Student: The target is a MurNAc-LAA domain-containing protein from Brevibacillus: MDLSGKKILIDPGHGGAFPGVTYKGRQEKDCTLKISKALENLLEEEGATVYMTRTRDKDFGGKDIEDDINKRVEYINNRYTGKGIDVLLSIHVNTERFISRCQRRLYFDPPSPV

The starting design is a 68-residue minibinder: MIRIRPPTLEEITKALKLLQRFSSSEPAPDTERLEEKDDDGDRVVLDVARLPNGSLFAVLTIYDSDDD

Folding the sequences together gives this model.
Amino acid sequence: MDLSGKKILIDPGHGGAFPGVTYKGRQEKDCTLKISKALENLLEEEGATVYMTRTRDKDFGGKDIEDDINKRVEYINNRYTGKGIDVLLSIHVNTERFISRCQRRLYFDPPSPV
Amino acid sequence: MIRIRPPTLEEITKALKLLQRFSSSEPAPDTERLEEKDDDGDRVVLDVARLPNGSLFAVLTIYDSDDD
Repeated sequence: MDLSGKKILIDPGHGGAFPGVTYKGRQEKDCTLKISKALENLLEEEGATVYMTRTRDKDFGGKDIEDDINKRVEYINNRYTGKGIDVLLSIHVNTERFISRCQRRLYFDPPSPV
Repeated sequence: MIRIRPPTLEEITKALKLLQRFSSSEPAPDTERLEEKDDDGDRVVLDVARLPNGSLFAVLTIYDSDDD
């Protein structure tokens, strides 16, 4: 693979007060972080520039799950708009999957109308 | 049933191949799902959509095999 010139933002799912799915003492937030760190190394080996929304166990300061998702989106938009991100890569571990069409529309969409 | 374990190198490699295929191919539709399975039956699913600014939004979901 050749990812030279690509900028990838990895967003390890959940974190901090929001563990995601838990099973036998394991928490999704920890698994997504481990996956994300391994993926960062592999992507960099292929020539990509990689950023991560978190590199530790943290959340984005939300008072509940929905608020934390909104604050995560705000963090990403404030920090990475205009940085030339080619791929925003969200990492999850579970048996149910979907793309949130509403969440998709919020990323890199400026809050102010022109 | 949801199982959480550290990913294998094979699962991560499959995720990279899915991402590279999508980012290097024709313009993506509103959403698209790409899925790969390994020899052990583990699944890596990549759901991809294009954002308003032209960036890709991808959700990588890793499923354990049923090996309890």

Where do they meet?

Tutor: The binder's third strand pairs with target strand residues L88, S90 and H92 through backbone hydrogen bonds. Its first helix lies against target helix residues I35, A38 and L42. All structures and binding outcomes here are computed predictions, not measurements.

Student: What does the binder swap L51E do?

Tutor: L51, on the second strand, rests against target R104, Y107 and F108. Predicted binding is unchanged, so the start remains the running best. Glutamate forms a salt bridge with target R104, perhaps offsetting the lost hydrophobic packing.

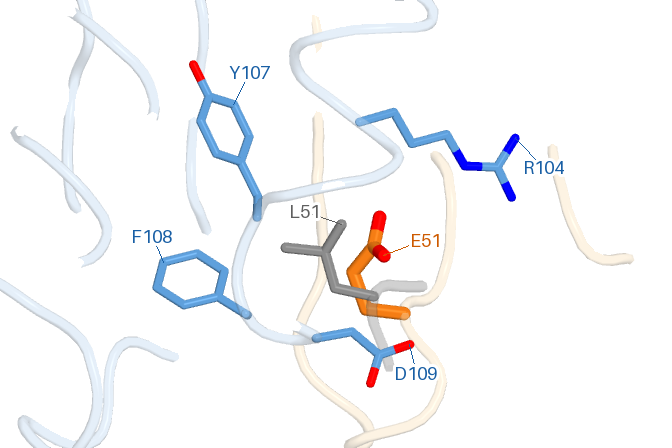
L51E beside target R104, Y107, F108 and D109, with the old side chain gray, the new orange and target residues blue. Here and below, any dashes link polar atoms that lie close in one sampled model; the discussion ignores those that don't recur across predictions.

Student: What about L51K, F57N and Y63G together?

Tutor: Alongside L51's contacts, third-strand F57 touches target L88, S90, R104 and Y107, and loop residue Y63 meets target N94 and T95. This variant is predicted to improve binding and becomes the running best. The binder repositions: K51 has no lasting contact, N57 grazes target L88, and G63 grazes target T95 and F98. Shedding bulk may permit a better fit, but no single swap can take the credit.

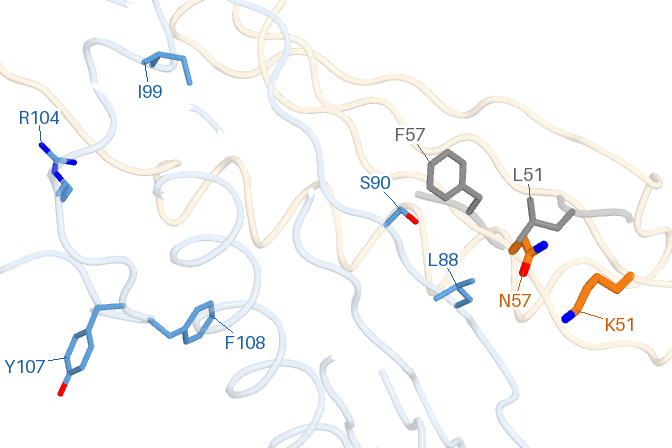
F57N and L51K near target L88, S90, R104, Y107 and F108.

Student: Suppose P7A is paired with N57F?

Tutor: Helix residue P7 contacts target I35 and F98, while N57 only brushes target L88. The modelled interaction gets weaker, and both swaps are dropped. In a shifted pose, alanine retains target I35 and phenylalanine reaches target L88, F98, Q103 and L106. Phenylalanine may fit poorly here despite those contacts, though losing proline could also matter.

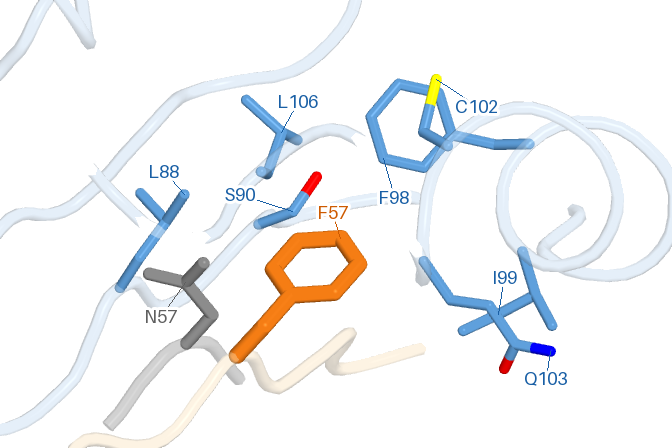
N57F among target L88, F98, Q103 and L106.

Student: How do I2L, E11M and L60V fare?

Tutor: Loop residue I2 has no stable partner, and helix residue E11 skims target F98 and R101. Third-strand L60 lies against target I91 and makes backbone bonds to target S90 and H92. The set is predicted to be tolerated, leaving the running best unchanged. The pose moves and neither L2 nor M11 engages, but valine keeps leucine's contacts, which may be enough.

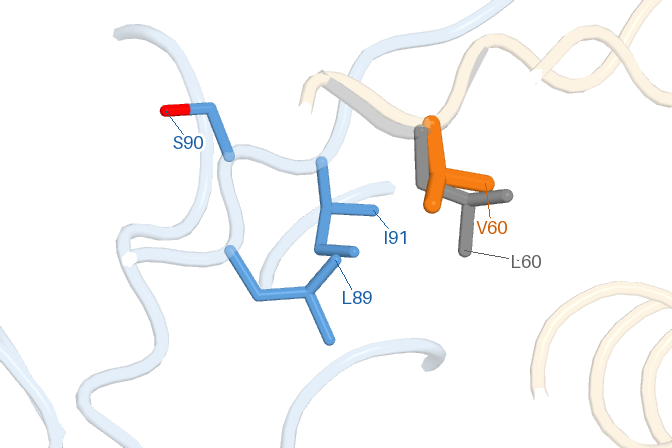
L60V by target L89, S90 and I91, with the earlier binder overlaid on the variant's pose.

Student: And L60I alone?

Tutor: This replaces the same leucine beside target I91. It is predicted to impair binding, so leucine stays. Isoleucine preserves the backbone bonds and touches target L89 as well as I91, so the contacts don't explain the loss. Branching near the backbone is an incomplete explanation too, since the tolerated valine shares it.

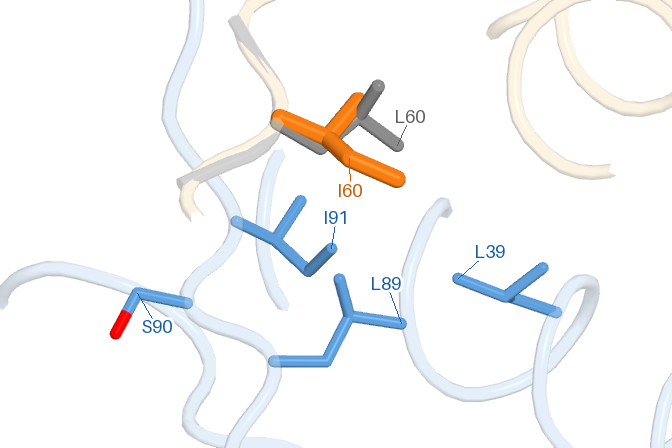
L60I near target L39, L89 and I91, with the earlier binder overlaid on the variant's pose.

Student: What happens with T8W, L19Y and D42T?

Tutor: In the helix, T8 has no consistent contact and L19 lightly touches target L43 and L89. Second-strand D42 forms salt bridges with target R97 and R101. Predicted binding holds level, and nothing carries forward. The binder shifts, with W8 against target I35 and F98, T42 against target F98, and Y19 disengaged. New packing and a salt bridge from binder D64 to target R101 may balance the losses.

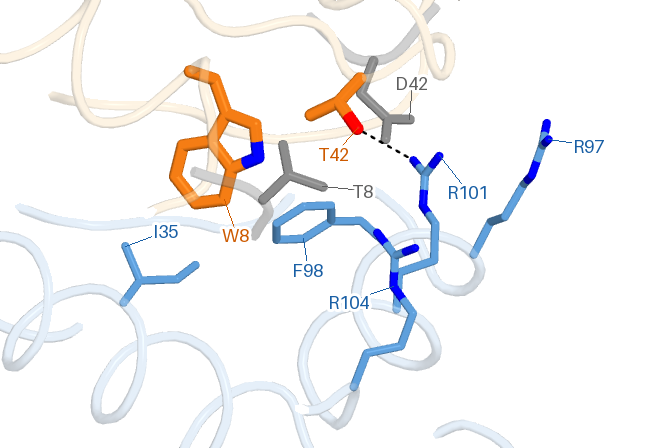
D42T and T8W with target I35, R97, F98 and R101.

Student: What does I62W change?

Tutor: Third-strand I62 nestles against target I35 and F98, and its backbone bonds to target H92 and N94. Tryptophan is predicted to be damaging and is not kept. It holds the backbone bonds and target I35, but loses target F98 as the pose changes. Its large ring may fit poorly where the target's helix and strand meet.

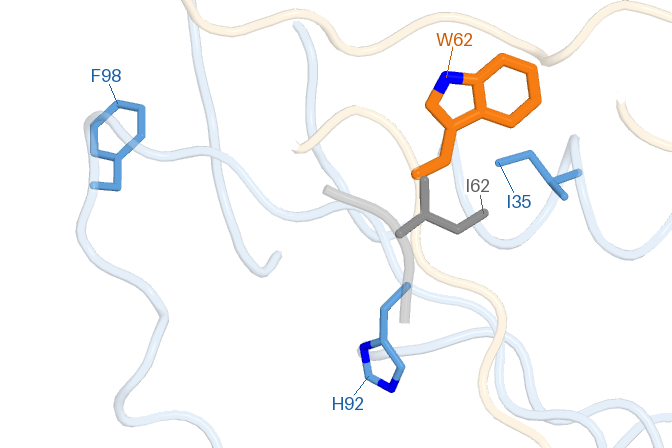
I62W beside target I35, H92 and F98.

Student: How about P6Y with L60I?

Tutor: Loop residue P6 touches target C102 and R105, and L60 sits on target I91. The modelled interaction weakens, so the running best stands. Tyrosine meets target R26, C31 and K34, while isoleucine again adds target L89. L60I is unfavorable alone and could account for this, leaving tyrosine's effect uncertain.

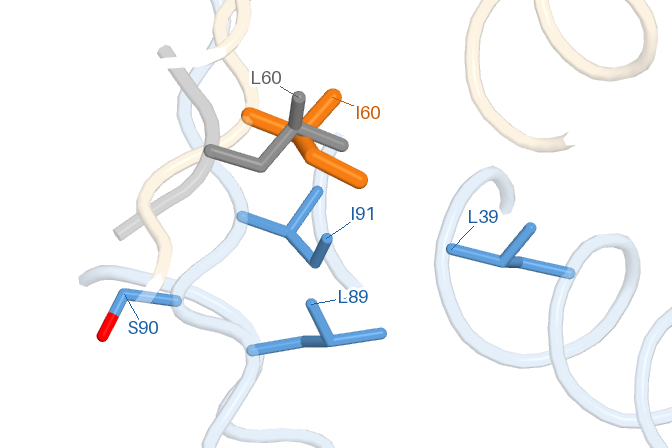
L60I with target L39, L89, S90 and I91.

Student: And I4V with I12A?

Tutor: Loop residue I4 leans on target R26, and helix residue I12 on target L39 and L42. The pair is predicted to be advantageous and joins the running best. In the new pose, V4 grazes target R105 and F108, while A12 fits against target A38 and L39. Binder T8 gains target K34 and I35, and binder A15 gains target L39. Alanine may let the helices settle closer, although its effect isn't isolated.

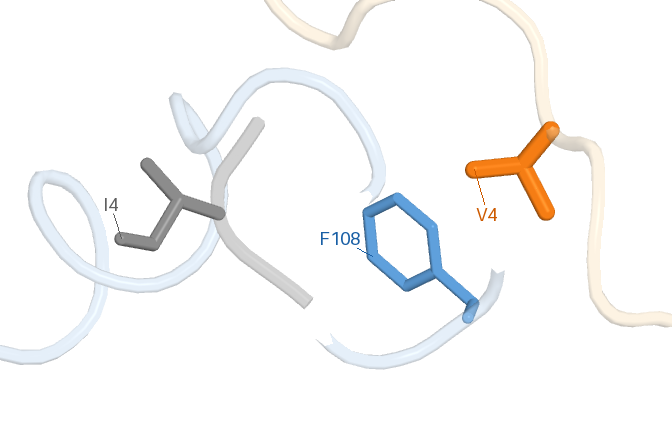
I4V near target F108, with the earlier binder overlaid on the variant's pose.

Student: What comes of T8V, E11P and D42N?

Tutor: T8 now touches target K34 and I35. E11 contacts target F98 and pairs with target R101, while D42 pairs with target R97 and R101. The modelled interaction is about as strong as before, so none is adopted. Valine keeps threonine's partners, and P11 and N42 both touch target F98. The lost salt bridges seem dispensable, perhaps because water competes for those charges.

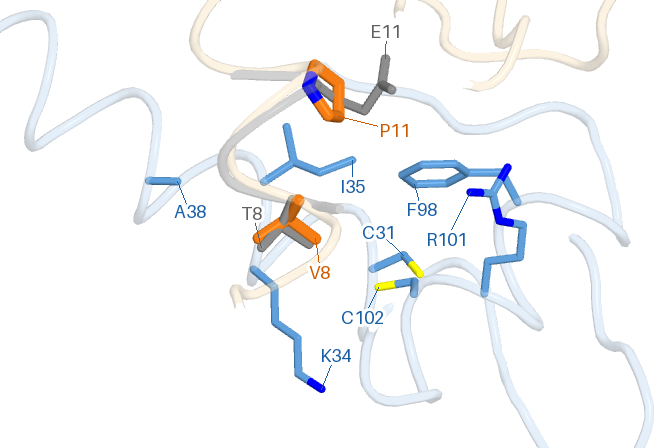
T8V and E11P near target K34, I35, F98 and R101.

Student: What about S23F?

Tutor: S23, in the loop after the helix, contacts target M1. The swap is predicted to be neutral, and serine remains. Phenylalanine reaches target L3, K6 and V87, but the binder moves and its S55 loses packing against target D86. Those changes may cancel.

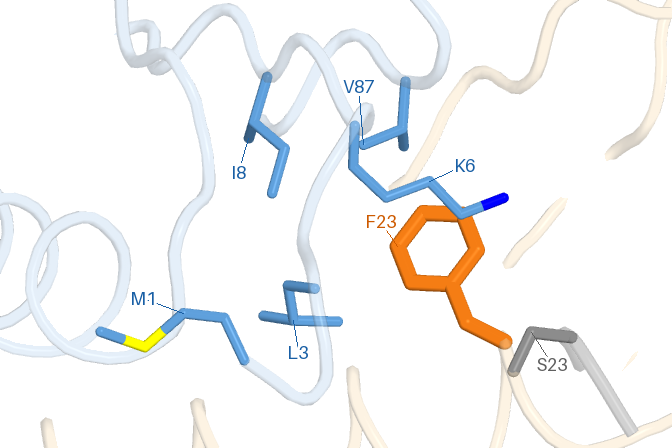
S23F among target M1, L3, K6 and V87.

Student: What if G63Y restores the original tyrosine?

Tutor: G63 has only glancing contact with target T95 and F98. Predicted binding stays much the same, so glycine is retained. Tyrosine meets target N94 in an altered pose, while binder E11 and I62 lose target F98. This suggests that removing tyrosine did not drive the earlier gain, though the surrounding design has since changed.

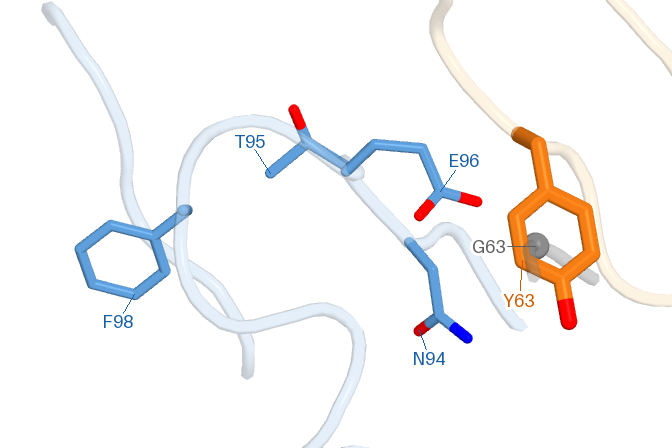
G63Y beside target N94, T95, E96 and F98.

Student: How do E10N and D42G compare with the running best?

Tutor: Helix residue E10 has no regular partner, whereas D42 bridges to target R97 and R101. Together the swaps are predicted to be tolerated, without a gain, and are left out. Neither new residue holds a contact, again suggesting that those salt bridges contribute little.

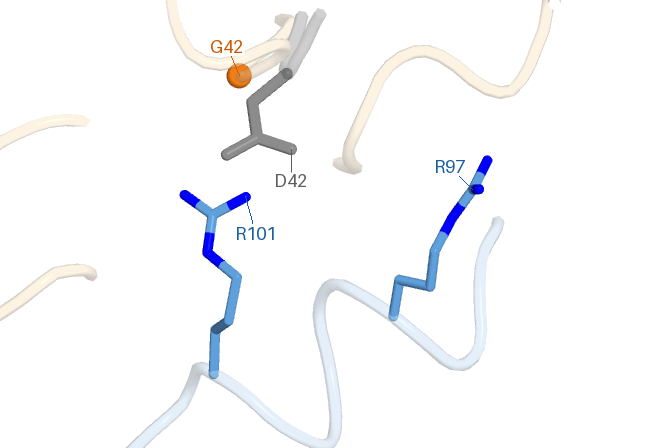
D42G with target R97 and R101.

Student: And F22L?

Tutor: F22, in the loop after the helix, makes no sustained contact. With leucine, the modelled interaction gets stronger, giving a new running best. L22 lies against target M1 and forms a backbone hydrogen bond with it. Binder L19 and Q20 also bond to that backbone, and Q20 gains a hydrogen bond to target E46. The smaller side chain may let this segment close around the target's N-terminus.

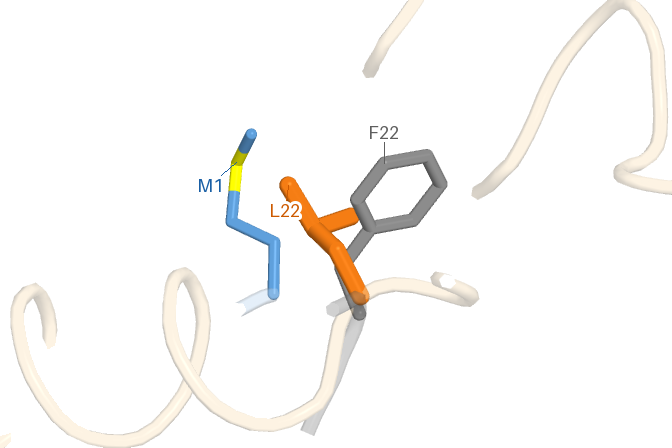
F22L beside target M1, with the earlier binder overlaid on the variant's pose.

Student: What does A49E do?

Tutor: Second-strand A49 has no persistent target contact in this pose. The swap is predicted to leave binding unchanged, and alanine stays. Glutamate finds no partner either, probably because this position now lies outside the interface.

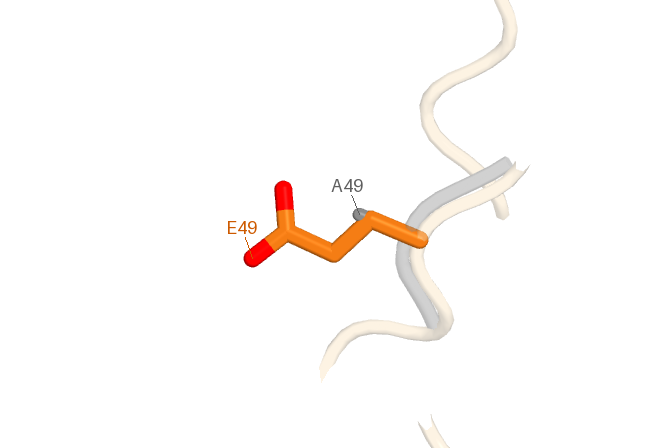
A49E, with the earlier binder overlaid on the variant's pose and no target residue close enough to draw.

Student: What about L19R with K51R?

Tutor: Helix residue L19 bonds through its backbone to target M1, while second-strand K51 has no steady partner. This variant is predicted to impair binding severely and is discarded. It cannot be placed reliably on the target, so its contacts are unknown. Arginine at binder position 19 may push charge toward hydrophobic target L43 and L89, whereas uncharged tyrosine is tolerated there in an earlier combination. A contribution from K51R cannot be excluded.

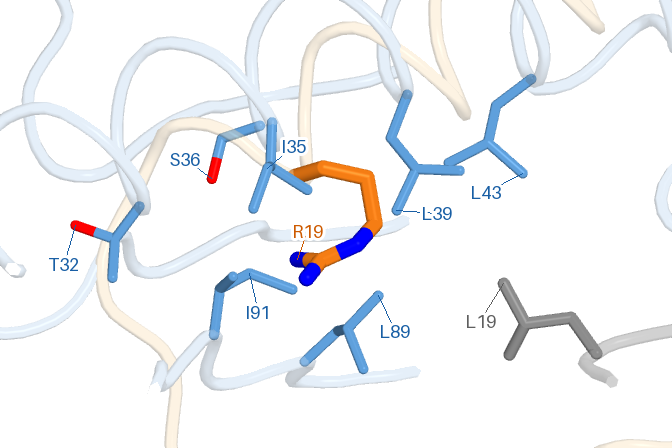
L19R near target L39, L43, L89 and I91, with the variant overlaid on the earlier design's pose.

Student: Which design is best overall?

Tutor: The one carrying I4V, I12A, F22L, L51K, F57N and Y63G: MIRVRPPTLEEATKALKLLQRLSSSEPAPDTERLEEKDDDGDRVVLDVARKPNGSLNAVLTIGDSDDD

It is predicted to bind far better than the start, and its interface is modelled with confidence.

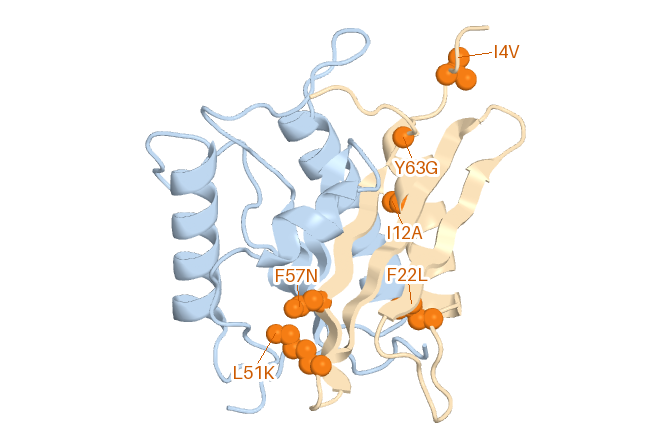
The final complex, with the target pale blue, the binder pale orange and side chains that differ from the start as orange spheres.

Student: So what does this target want from a binder?

Tutor: The predictions favor a strand whose backbone pairs along target D86 to N94. Binder L56, A58, L60 and I62 supply those bonds, and their small to medium hydrophobic side chains cover target V87, L89, I91 and V93.

They also favor a compact helix face, with binder T8, A12 and A15 against target K34, I35, A38 and L39. Further along, binder L19, Q20 and L22 hold target M1 through backbone bonds, with polar Q20 also reaching target E46. Leucine at binder position 22 is the one gain traced to a single swap.

On the binder, the predictions argue against isoleucine at 60 and tryptophan at 62 and, less certainly, against arginine at 19 and phenylalanine at 57. Salt bridges to target R97 and R101 appear optional, and extra contacts alone do not ensure stronger predicted binding.